Scientist: The target is an OmpA family protein from Vibrionaceae: MLQFNLGQRVVSSSQKQTLVDLASYLKHDKNIKRVLIDGHTDNVGSSVANLQISKVRADDVASILRENGVRSSLIEIRSHGSRYPVANNNTQQGKAKNRRVTIRAIRKEEAVKRKGS

The starting minibinder is: EEEEEYESEISEAEVEVILIGKDGKVKAKKNKKKVKSMKELNEFLSEQQDKYKNSGVFPILRVGNRLYFDPEIQ

This is the structural model for those sequences.
Amino acid sequence: MLQFNLGQRVVSSSQKQTLVDLASYLKHDKNIKRVLIDGHTDNVGSSVANLQISKVRADDVASILRENGVRSSLIEIRSHGSRYPVANNNTQQGKAKNRRVTIRAIRKEEAVKRKGS
Amino acid sequence: EEEEEYESEISEAEVEVILIGKDGKVKAKKNKKKVKSMKELNEFLSEQQDKYKNSGVFPILRVGNRLYFDPEIQ
Repeated sequence: MLQFNLGQRVVSSSQKQTLVDLASYLKHDKNIKRVLIDGHTDNVGSSVANLQISKVRADDVASILRENGVRSSLIEIRSHGSRYPVANNNTQQGKAKNRRVTIRAIRKEEAVKRKGS
Repeated sequence: EEEEEYESEISEAEVEVILIGKDGKVKAKKNKKKVKSMKELNEFLSEQQDKYKNSGVFPILRVGNRLYFDPEIQ
């Protein structure tokens, strides 16, 4: 059984407030049909462990959005592990930047036909 | 399949910066920029977040019907 150390995630008061404000923005846009939460890691460890770590990070962000009124049915977790670095994994600063969560919100398209969701 | 193509979701697109303030209010919309990949989009988002750090607003990026945000949680 894989177990992960959870003590390496820190959400500051300002980061939490930013997510609260984002949740308010997302709630007021009635055209939002999906909110994708992308978890990412640095390149340390196995690919299986990194997928799980990225999922845990994304789940933490999703919990904050749900607590602040974003409907659960809109939220989908994407675990990317180390697949998509944004910085050099050969430096500690680059690794820290790669240990991240990103959020994509998808809005409904205007259509001639009625769209079901 | 579309989920496995995260890197190719953006191939060339104009990006609008939207500044969000307290209670989720839009405070400003800023110049469009072109990006050629998800990597460039994420790099640009990071630059915008550094630019507006401690300014009372945070940026999100709009590309067509999609919005992108990085809460800087590690």

Where do they meet?

Colleague: A binder strand, including L67 and F69, pairs with the target strand spanning I103 to R107, while binder side chains cover the target helix bearing T18, L22 and Y25. All structures and outcomes here are computed, not measured.

Scientist: What about N to Y at position 42, where the binder's helix only grazes target V86?

Colleague: This mutant ranks better and becomes the running best. The tyrosine rests against target T102, probably bridging a gap that asparagine cannot.

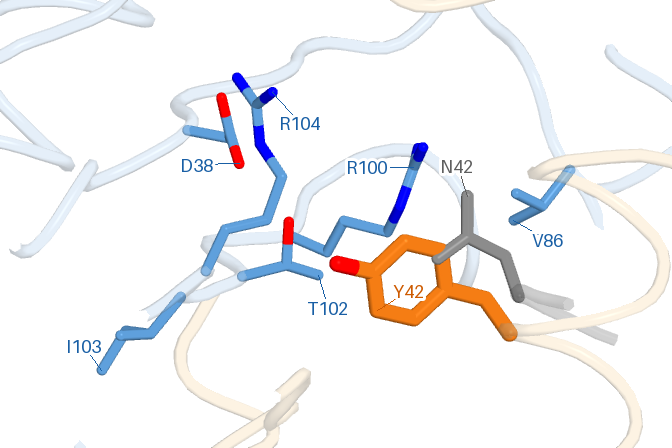
N to Y at position 42 near target V86 and T102, with the old side chain gray, the new orange and target residues blue. In every panel, a dashed line is a polar contact in that particular model; the text follows the consensus of the predictions, so the two can differ.

Scientist: Next, Y to W at position 6 and N to D at position 65? Y6 touches target D38, H40, H80, Y84 and R104; N65 hydrogen-bonds to target R107.

Colleague: The pair ranks far lower. W6 loses target H80, and D65 keeps only the backbone pairing with R107. Either loss could be responsible.

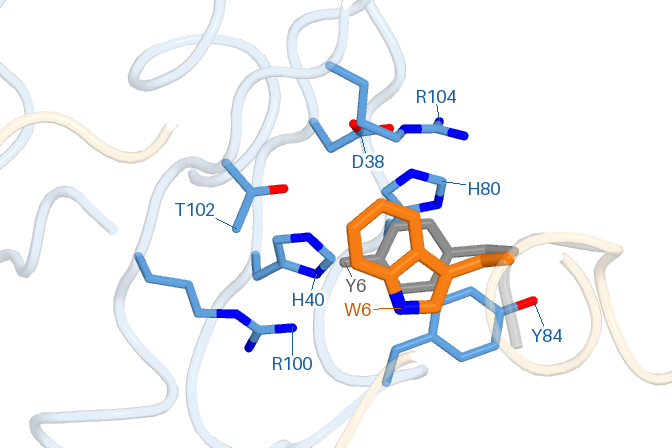
Y to W at position 6, with target H40, H80, Y84 and R104.

Scientist: And E to S at position 2 with D to K at position 23? E2 has no lasting contact; D23's backbone bonds to target S24.

Colleague: Together they are expected to enhance affinity, and both carry forward. S2 brushes target Y84, and K23's backbone bonds to target D21. Lysine may suit that acidic neighbor better, though neither replacement is isolated.

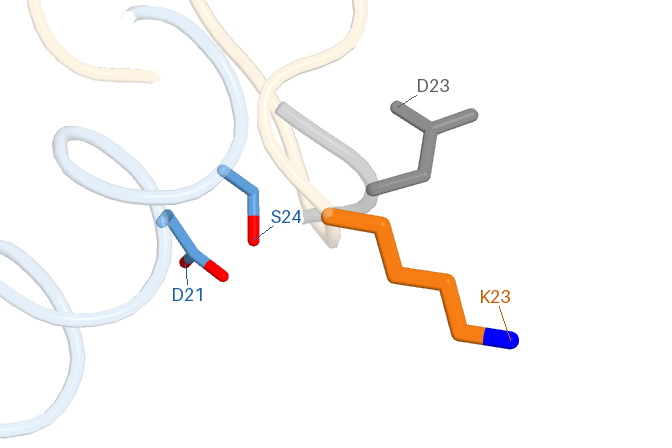
D to K at position 23, beside target D21 and S24.

Scientist: I73 lies against target V11 and Q15. What does I to P at position 73 do?

Colleague: It ranks worse. Proline merely skims target Q3, and binder E72 loses its backbone bond to Q15, perhaps because the ring constrains the tail.

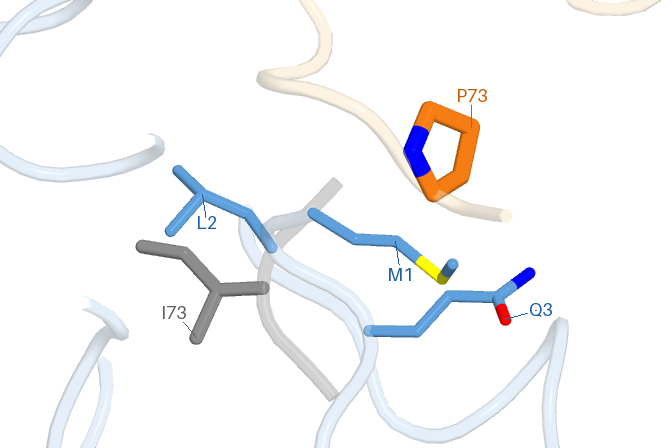
I to P at position 73, overlaid on the new pose near target M1, L2 and Q3.

Scientist: How about E to R at position 3 and K to P at position 22? E3 contacts target Y84, and K22 grazes target D21.

Colleague: The ranking hardly moves, so neither stays. R3 keeps a backbone bond to Y84 without the packing, and P22 remains peripheral.

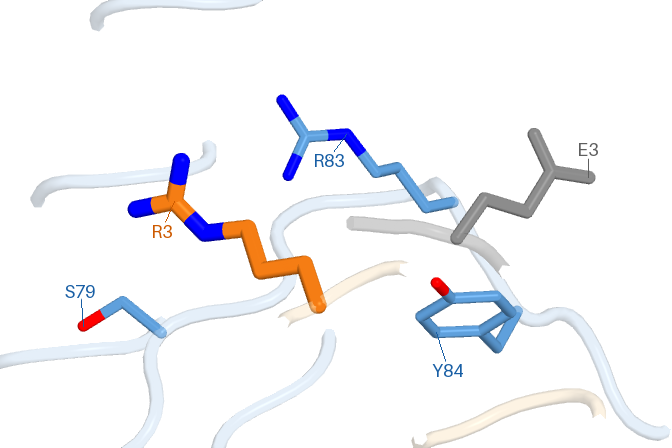
E to R at position 3, overlaid on the new pose near target R83 and Y84.

Scientist: Consider L to R at position 67 with P to K at position 71. L67 nestles among target Y25, A105 and R107; P71 meets target L19.

Colleague: That is expected to reduce affinity sharply. The binder sits differently, and neither new residue holds a contact. Positive charges may fit these largely nonpolar spots poorly, but their separate effects are unknown.

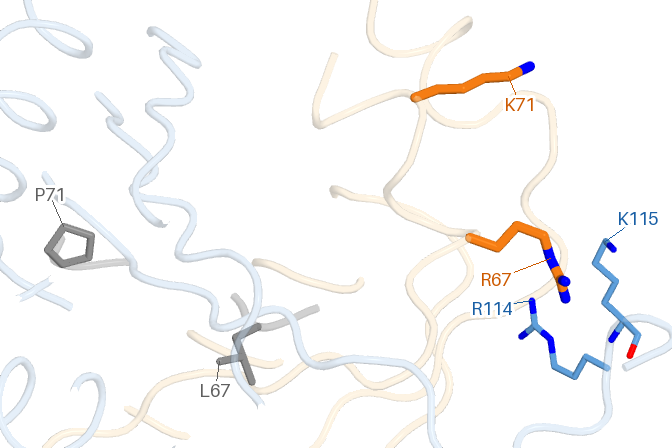
L to R at position 67 and P to K at position 71, overlaid on the new pose with target R114 and K115.

Scientist: What of E to Y at positions 1 and 9? The glutamates form salt bridges with target R78 and R104, respectively.

Colleague: The mutant ranks lower. Y1 leans on target L36 and R78, while Y9 finds no steady partner. The new packing apparently cannot repay the lost charge pairs.

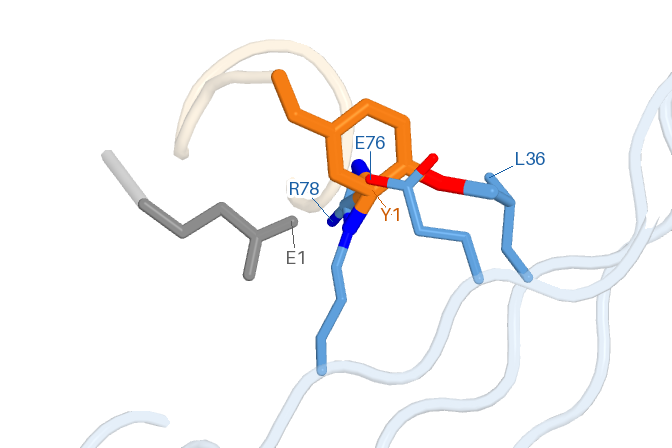
E to Y at position 1, overlaid on the new pose near target L36 and R78.

Scientist: And L to E at position 67 alone, where leucine touches target Y25, A105 and R107?

Colleague: It ranks about level, and leucine stays. Glutamate preserves the backbone pairing with A105 and hydrogen-bonds to Y25, possibly offsetting repulsion from target D29.

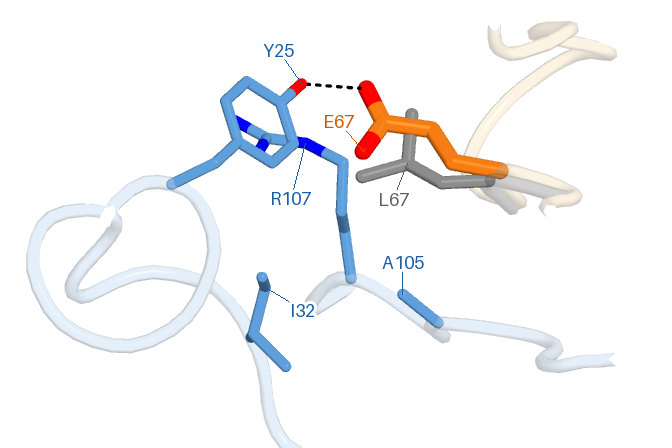
L to E at position 67, among target Y25, A105 and R107.

Scientist: Take E to Q at position 1 with F to V at position 69. E1 pairs with target R78; F69 covers target T18, L22 and I103.

Colleague: This ranks worse. The binder shifts, the salt bridge disappears, and valine falls short of T18. Both replacements could contribute.

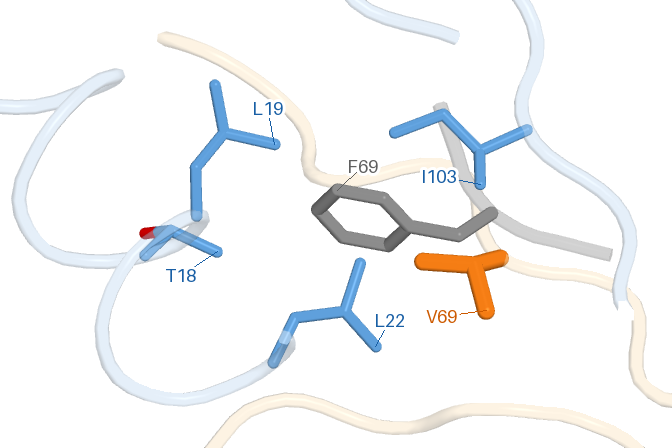
F to V at position 69, facing target T18, L22 and I103.

Scientist: What happens with E to Y at position 3 and D to T at position 70? E3 packs against target Y84 and bonds to it through the backbone; D70 touches target T102.

Colleague: The mutant ranks higher and becomes the running best. Y3 lies against Y84 and hydrogen-bonds to target R100. T70 makes only glancing contacts, but binder F69, P71 and E72 gain packing. Either the new bond or a snugger fit might explain it.

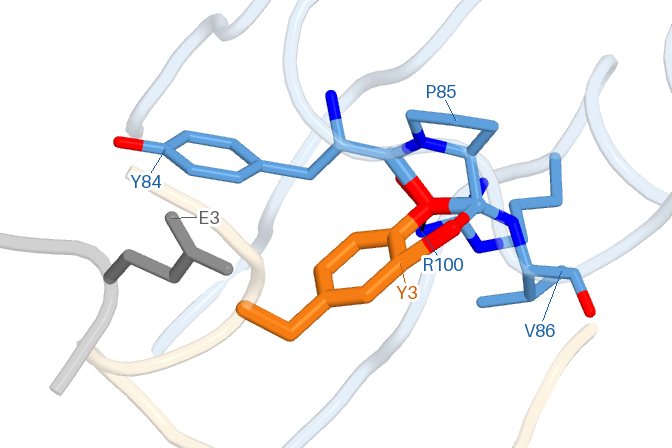
E to Y at position 3, overlaid on the new pose near target Y84 and R100.

Scientist: Then K to R at position 22 and I to V at position 60? K22 skims target D21, and I60 rests on target Y25.

Colleague: Predicted affinity is essentially unchanged, and neither is kept. R22 stays marginal, and V60 only brushes target L22, suggesting that this particular Y25 contact is dispensable.

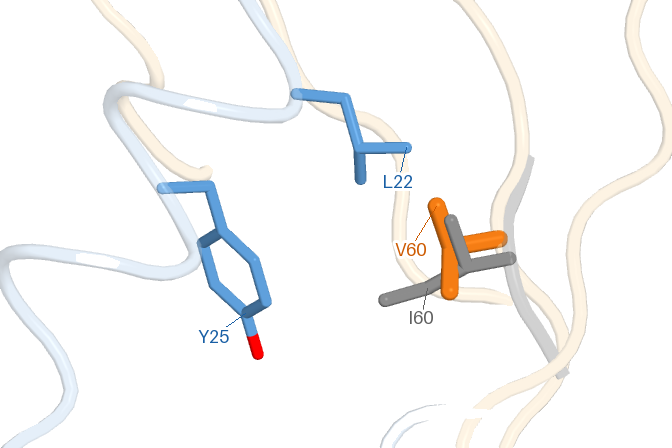
I to V at position 60, near target L22 and Y25.

Scientist: F69 now covers target T18, L19 and L22. How does F to Q at position 69 fare?

Colleague: It ranks lower. Glutamine retains L22 and the backbone pairing with target I103 but loses T18 and L19. The patch seems to prefer a broad, nonpolar ring.

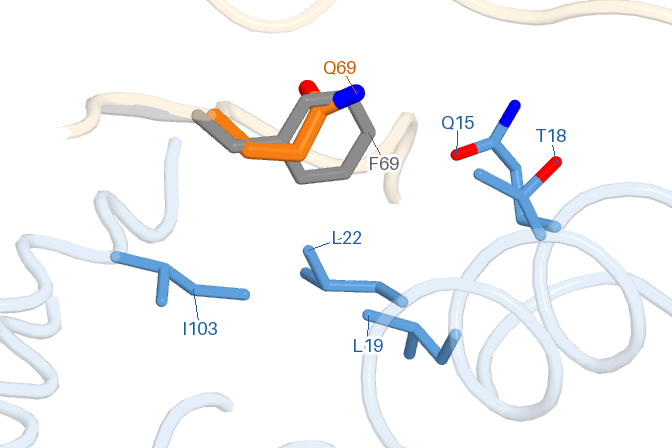
F to Q at position 69, with target T18, L19, L22 and I103.

Scientist: What about G to K at position 21 and G to T at position 24? Both glycines lightly touch target D21, and G24 also grazes target S24 and Y25.

Colleague: The pair ranks far worse. Neither new residue keeps a contact, and binder Q74 loses its backbone pairing with target V10. Glycine may permit a tight turn here, though the contacts alone don't explain so large a drop.

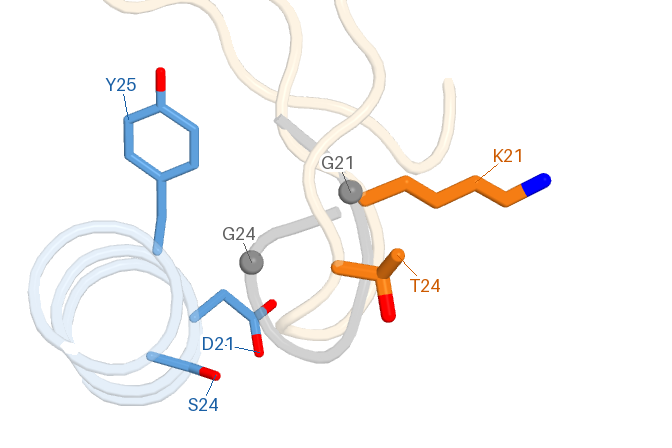
G to K at position 21 and G to T at position 24, beside target D21, S24 and Y25.

Scientist: And N to T at position 65, where asparagine lies along target R107 and bonds to its backbone?

Colleague: It ranks much the same, so asparagine remains. Threonine gives up a hydrogen bond but keeps the backbone pairing and packing, and added contact with target E109 may compensate.

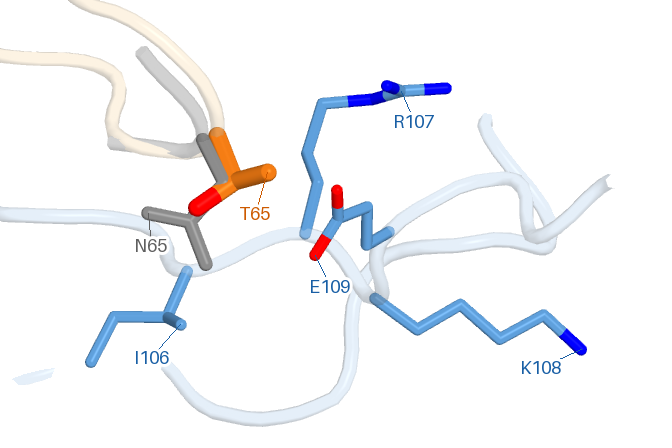
N to T at position 65, near target R107 and E109.

Scientist: Suppose L to D at position 67 joins F to M at position 69. L67 meets target Y25, A105 and R107; F69 meets target T18, L19 and L22.

Colleague: They are expected to reduce affinity greatly. The binder shifts, and D67 bonds to Y25 and forms a salt bridge with R107 but approaches acidic target D29. M69 touches target L22, L26 and I103, leaving T18 and L19. Repulsion and the missing ring are both plausible causes.

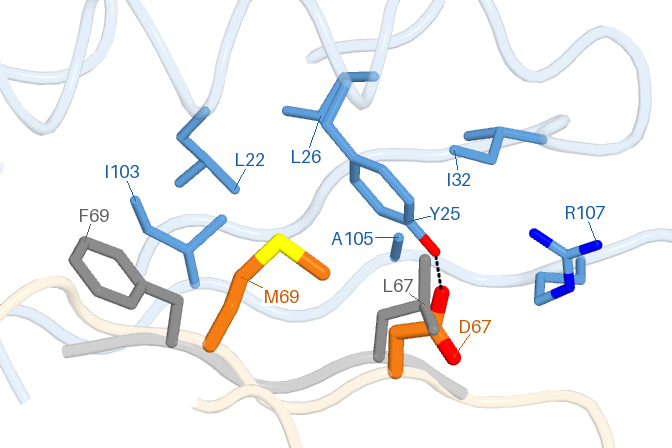
L to D at position 67 and F to M at position 69, among target L22, Y25, I103 and R107.

Scientist: How about E to D at position 5 and E to K at position 72? E5 has no stable partner; E72 touches target Q15 and bonds to it through the backbone.

Colleague: The ranking is similar, and the running best stands. D5 remains free and K72 keeps both interactions, so charge there probably matters little.

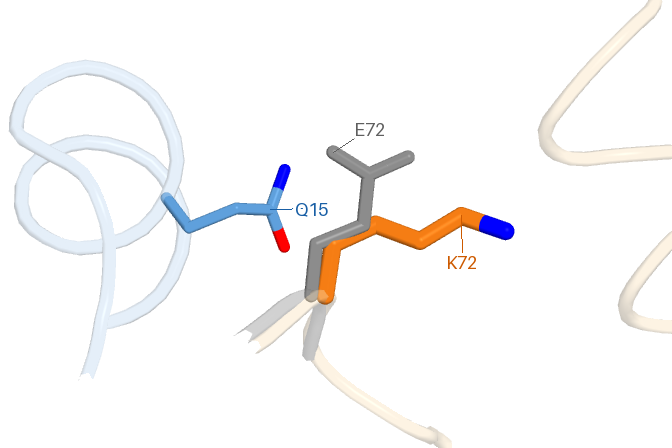
E to K at position 72, beside target Q15.

Scientist: Which design is best overall?

Colleague: The one carrying S2, Y3, K23, Y42 and T70. It ranks far better than the start, with a confidently predicted interface: ESYEEYESEISEAEVEVILIGKKGKVKAKKNKKKVKSMKELYEFLSEQQDKYKNSGVFPILRVGNRLYFTPEIQ

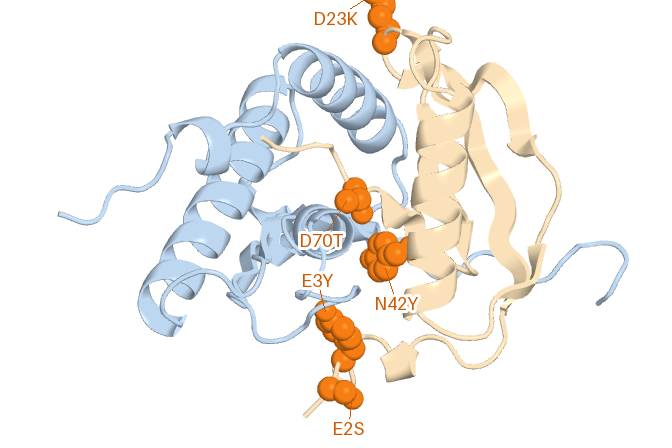
The final complex, with the target pale blue, the binder pale orange and side chains differing from the start as orange spheres.

Scientist: So what does this target want from a binder?

Colleague: The predictions favor backbone pairing through binder positions 65, 67 and 69, with phenylalanine at 69 covering target T18, L19 and L22. They also favor tyrosine at 42 against target T102 and isoleucine over proline at 73. Paired replacements give less certain support for binder Y3 near target Y84 and R100, binder K23 near target D21, and glutamates at 1 and 9 facing target arginines.

Threonine at 65 and glutamate at 67 appear tolerated. The predictions argue against losing the ring at 69, replacing both glycines at 21 and 24, combining binder W6 with D65, or placing positive charges at both 67 and 71.